# Mutating a nanobody against the copper chaperone PCu(A)C

Target, bacterial PCu(A)C: MATTSDQIQFIGPYAGQKNPGANSSAAFALVTNGGDEAINIIGWSSPTVPMVMPMYFGLDQNEVWSMIDVPSRIVNVSPGVPTLFAPGYLHIMLMNLQSELPESFDLVFTIKTESGTTFDKTVTFETVEWNHLIRQSVPSKPVL

Starting nanobody: EVQLVESGGGLVQAGGSLRLSCVASGIRLPLYDMAWYRQPPGNERDWVATIEGGQTYYADSVKGRFTVSRDNAKNTLYLQMNSLEPEDTATYYCWDDYLFIWGQGTLVTVSS

The site spans the target's loop around Asn19, strands bearing Phe57, Trp65 and Met67, and a helical stretch around Trp130. Numbering is sequential along each chain, rather than by an antibody scheme.

The structures and binding effects here, however plausible, are computed and not measured. Each candidate is built on and compared with the reference, the best design so far.

## E52Q/Q55N

Problem: In CDR2, Glu52 touches target Ala22 and hydrogen-bonds to the Asn23 backbone, while Gln55 has no lasting contact. Sort E52Q/Q55N by prediction: stronger binder, weaker binder, or no change?

Solution: A stronger predicted binder, and the new reference. Gln52 keeps the same contacts and Asn55 stays free, so local contacts do not explain the gain. Removing a charge beside the target backbone may help.

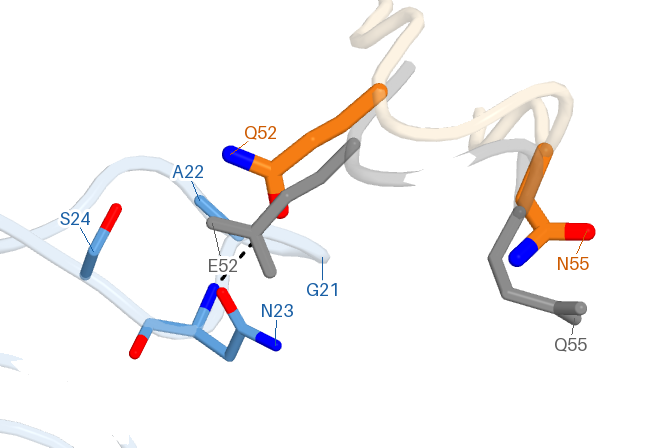
E52Q/Q55N, with old side chains gray and new ones orange, near target Ala22 and Asn23 in blue. Each close-up shows one of several predicted models, with close polar atoms joined by dashes; the text follows the consensus of the predictions, so the two can differ.

## L99I/I101L

Problem: In CDR3, Leu99 touches target Phe57 and Val138 and bonds backbone to backbone with Gly88. Ile101 lies along target Arg135 to Ser137. Should I prioritize L99I/I101L?

Solution: No, predicted binding falls. Leu101 keeps its neighbors, but Ile99 loses target Val138, and its backbone bond moves to Arg135. Branching near the backbone may suit position 99 poorly, though neither mutation is isolated.

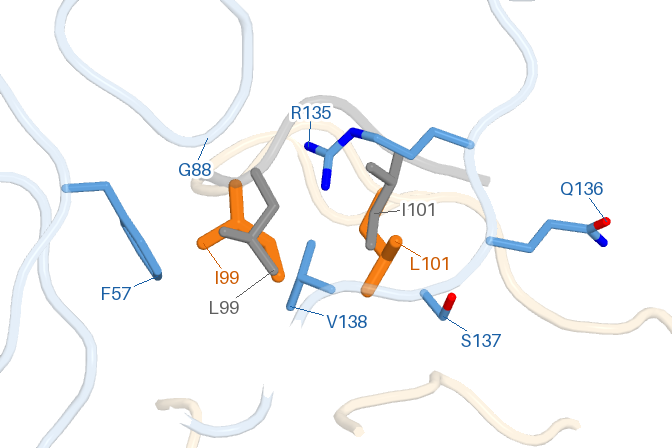
L99I/I101L with target Phe57, Gly88 and Arg135 to Val138.

## I27L/L99V

Problem: CDR1's Ile27 rests against target Phe57 and Trp65, and CDR3's Leu99 meets Phe57, Val138 and Gly88. Is I27L/L99V predicted to be better, worse, or equivalent?

Solution: Worse. Leu27 trades target Phe57 for Leu59 and Ser140, and Val99's backbone bonds to target Arg135 instead of Gly88. Valine branches like isoleucine, suggesting the same difficulty, but either mutation could be responsible.

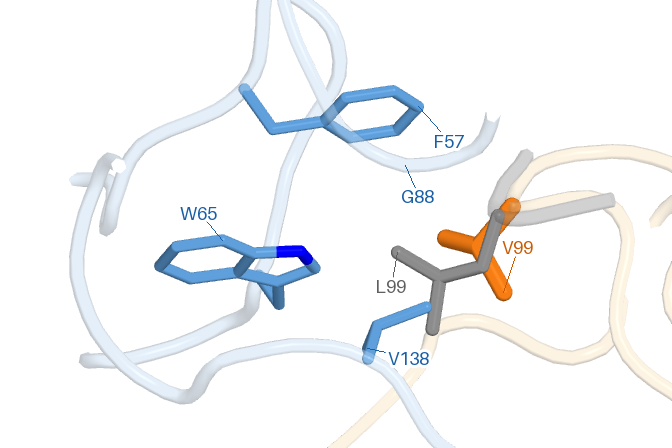
L99V with target Phe57, Trp65, Gly88 and Val138.

## I27F

Problem: Binder Ile27 touches the rings of target Phe57 and Trp65. Where does I27F belong: stronger, weaker, or no change in predicted binding?

Solution: Much weaker in the model. Phe27 retains only target Trp65, and binder Leu29 also leaves Phe57. A rigid ring may fit badly here, though the contacts alone hardly explain so large a drop.

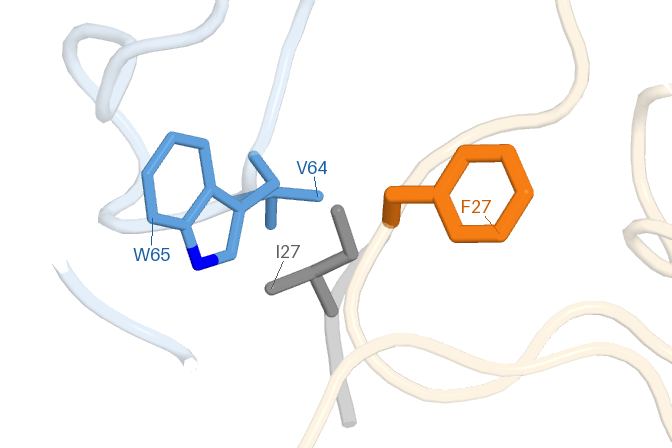
I27F near target Val64 and Trp65, with the old binder overlaid on the new pose.

## D97Q

Problem: CDR3's Asp97 hydrogen-bonds to target Asn19. Should D97Q be a priority when choosing binders to make?

Solution: Yes, predicted binding rises, and this becomes the reference. Gln97 bonds to target Ser25 and the Gln17 backbone, while binder Asp33 picks up Asn19. The longer, neutral amide probably reaches partners that aspartate cannot.

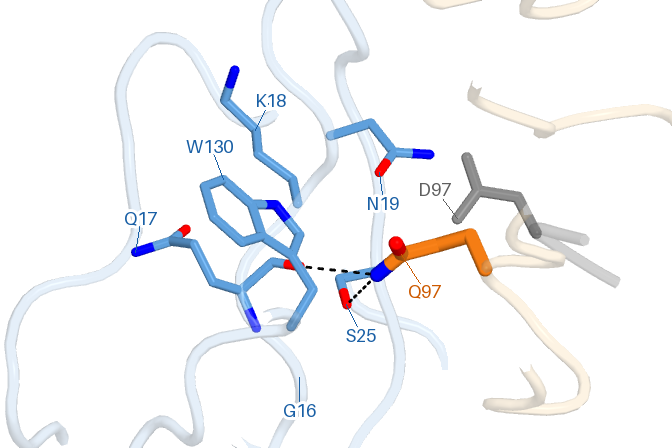
D97Q with target Gln17, Asn19 and Ser25.

## R28Y/Y98H

Problem: CDR1's Arg28 touches target Val64 and pairs backbones with Trp65. CDR3's Tyr98 bonds to target Ser24 and nestles among Ser25, Phe57, Met67 and Met93. Evaluate R28Y/Y98H: better, worse, or equivalent?

Solution: A worse binder, by prediction. Tyr28 loses the backbone pairing, and His98 keeps only target Phe57 and Met67. Histidine may be too small for this pocket, although the mutations' effects cannot be separated.

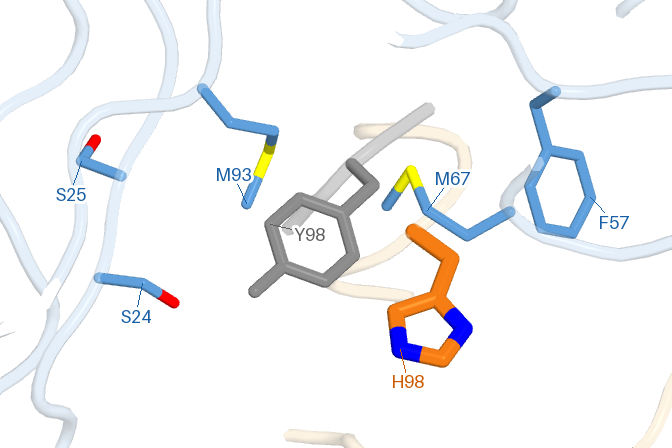
Y98H with target Ser24, Phe57, Met67 and Met93.

## W95H

Problem: CDR3's Trp95 bonds to target Asn19 and leans on Trp130. Does W95H sort as stronger, weaker, or unchanged?

Solution: Predicted binding is weaker. His95 still meets target Trp130 but loses the Asn19 bond. The larger indole probably spans both partners more easily.

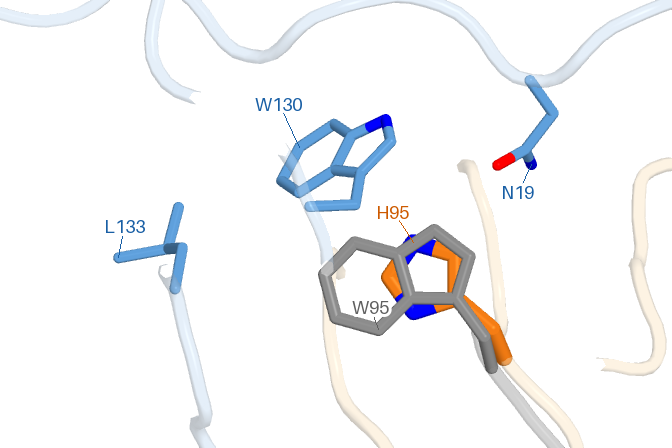
W95H with target Asn19, Trp130 and Leu133.

## L99R

Problem: In the current reference, binder Leu99 touches target Phe57, and its backbone bonds to Arg135. Should I prioritize L99R?

Solution: Yes, computed binding rises, making this the reference. Arg99 lies against target Phe57 and Gly88 and bonds to the Trp65 backbone. Its unbranched stem plausibly preserves packing while its tip reaches a polar partner.

The pose also shifts: binder Tyr32 gains target Met67, Met93 and Met95, while the binder's N-terminus gives up bonds to target Ser137 and Val138. This rearrangement may supply part of the benefit.

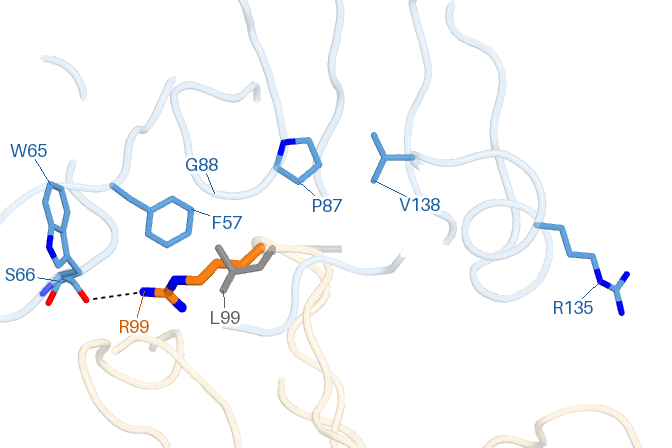
L99R with target Phe57, Trp65 and Gly88.

## G26V/F100Y

Problem: CDR1's Gly26 grazes target Trp65, and CDR3's Phe100 sits among target Tyr14, Phe28, Pro87 and Leu133. Is G26V/F100Y better, worse, or equivalent?

Solution: Far worse in predicted binding. Val26 finds no stable partner. Tyr100 bonds to the backbones of target Gly16 and Ala26 but leaves Tyr14 and Leu133, and in the shifted pose binder Tyr32 loses target Met93 and Met95. Accommodating the hydroxyl may cost packing, or valine may strain CDR1.

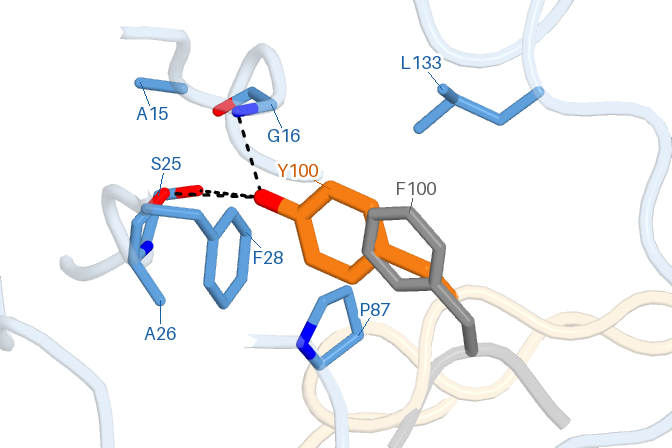
F100Y with target Gly16, Ala26, Phe28 and Pro87.

## Y32Q/D33Y

Problem: In CDR1, Tyr32 contacts target Met55, Met67, Met93 and Met95. Its neighbor Asp33 bonds to target Asn19 and Ser24 and touches Ala22. Which bin fits Y32Q/D33Y: stronger, weaker, or no change?

Solution: Much weaker, as modelled. The pose moves, Gln32 makes no sustained contact, and Tyr33 meets only target Met67. The pair seems to reverse the chemistry needed, placing an amide by the methionines and a ring by the polar loop.

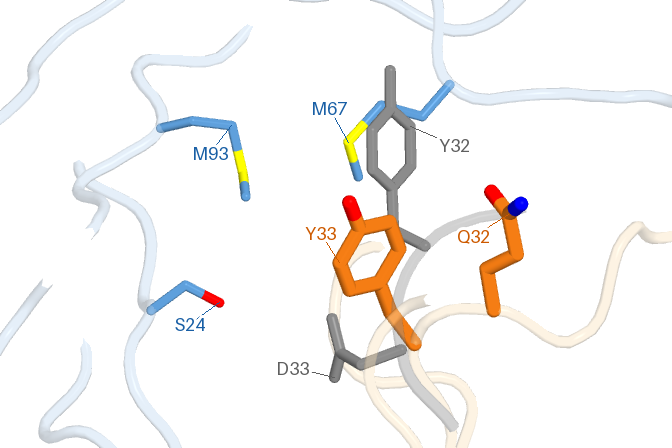
Y32Q/D33Y near target Ser24, Met67 and Met93, with the old binder overlaid on the new pose.

## D33W/Y57N

Problem: Binder Asp33 links target Asn19 and Ser24, and CDR2's Tyr57 covers target Gly21. Does D33W/Y57N deserve priority?

Solution: No, expected binding falls sharply. Asn57 keeps target Gly21, but Trp33 only brushes Ser24. The pose shifts, and binder Tyr32 loses target Met67 and Met93. Bulk replacing hydrogen bonds at 33 is a likely cause, though Y57N may contribute.

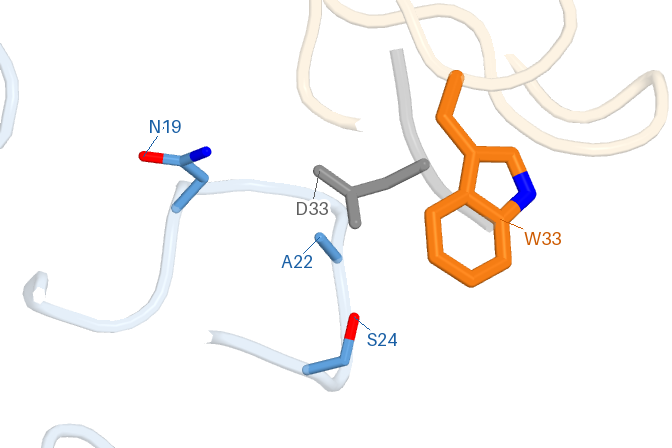
D33W with target Asn19, Ala22 and Ser24.

## Y32L

Problem: Binder Tyr32 lies against the target's methionine cluster. Evaluate Y32L: better binder, worse binder, or equivalent?

Solution: A far worse predicted binder. Leu32 scarcely reaches target Met67, and binder Arg99 loses its bond to Trp65. Hydrophobicity alone appears insufficient: a broad aromatic ring offers more reach and interacts favorably with methionine sulfur.

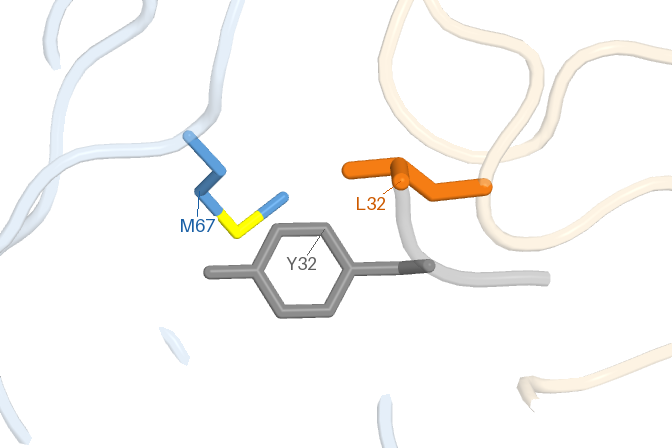
Y32L near target Met67, with the old binder overlaid on the new pose.

## F100Q

Problem: Binder Phe100 occupies the pocket of target Tyr14, Phe28, Pro87 and Leu133. How does F100Q sort: stronger, weaker, or unchanged?

Solution: Weaker, by prediction. Gln100 loses target Tyr14 and gains a backbone bond to Arg135. The pose changes, and binder Tyr32 leaves target Met93 and Met95. A nonpolar ring at 100 may help hold the whole arrangement in place.

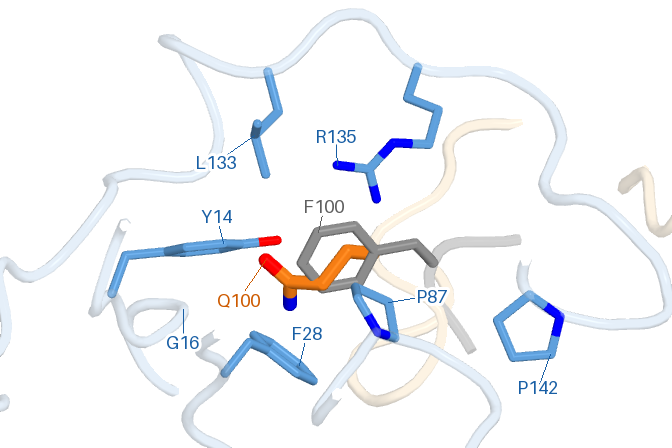
F100Q with target Tyr14, Phe28, Pro87 and Leu133.

## Y98F

Problem: Binder Tyr98 bonds to target Ser24, pairs backbones with Gly88, and touches Ser25, Ala26, Phe57, Met67 and Met93. Should I prioritize Y98F?

Solution: No, predicted binding falls. Phe98 preserves everything except the bond to target Ser24, which suggests that the hydroxyl itself is useful.

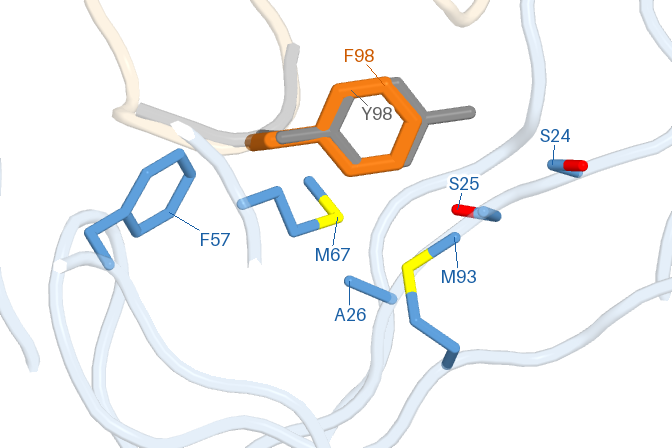
Y98F with target Ser24, Phe57, Met67 and Met93.

## D33S

Problem: Binder Asp33 bonds to target Asn19 and Ser24 and touches Ala22. Is D33S better, worse, or equivalent?

Solution: Far worse in computed binding. Ser33 holds only target Asn19, and binder Gln97 loses its bond to target Ser25. Since small and bulky replacements all fare badly, the carboxylate's ability to bridge partners probably matters.

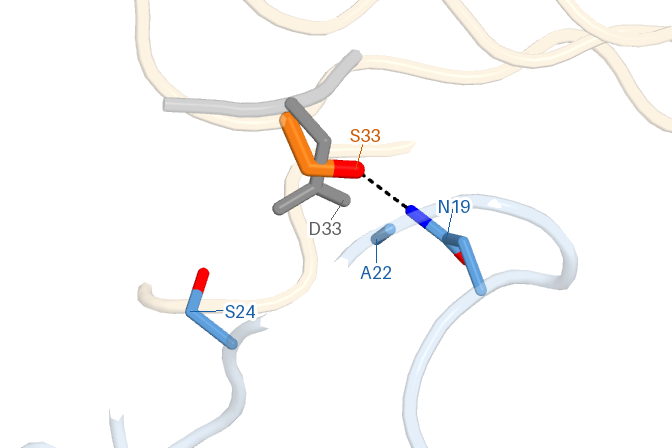
D33S with target Asn19, Ala22 and Ser24.

## E52Q/Q55N/D97Q/L99R

The best design carries these mutations together. It is predicted to bind far better than the start, with a confidently modelled interface.

Final nanobody: EVQLVESGGGLVQAGGSLRLSCVASGIRLPLYDMAWYRQPPGNERDWVATIQGGNTYYADSVKGRFTVSRDNAKNTLYLQMNSLEPEDTATYYCWDQYRFIWGQGTLVTVSS

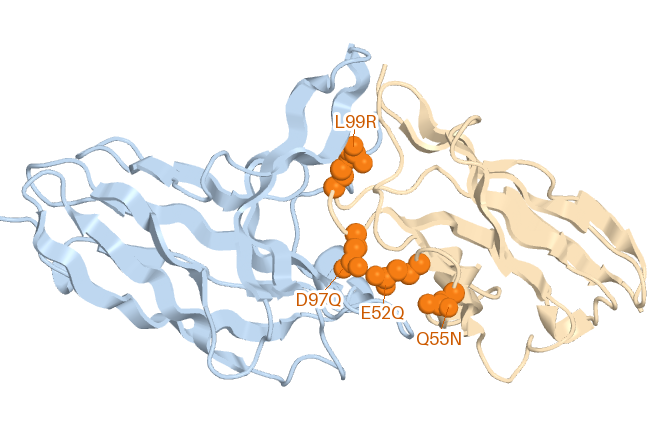
The final complex, with the target pale blue, the binder pale orange, and side chains that differ from the start as orange spheres.

## What does this target want from a binder?

The predictions favor aromatic binder residues on the target's nonpolar patches: Tyr32 on the methionine cluster, Phe100 by Phe28 and Pro87, and Trp95 against Trp130. Binder Tyr98 supplies both a ring for target Phe57 and Met67 and a hydroxyl for Ser24.

They also favor polar side chains with suitable reach. Binder Asp33 bridges target Asn19 and Ser24, Gln97 reaches target Ser25, and Arg99 extends past target Phe57 to the Trp65 backbone. In CDR2, Gln52 and Asn55 are supported only as a pair.

The predictions argue against phenylalanine at binder position 27, smaller side chains at 32, 95 or 98, and replacing Asp33. Added polarity at 100 also looks unfavorable, as does isoleucine or valine at 99, though those two appear only alongside other mutations.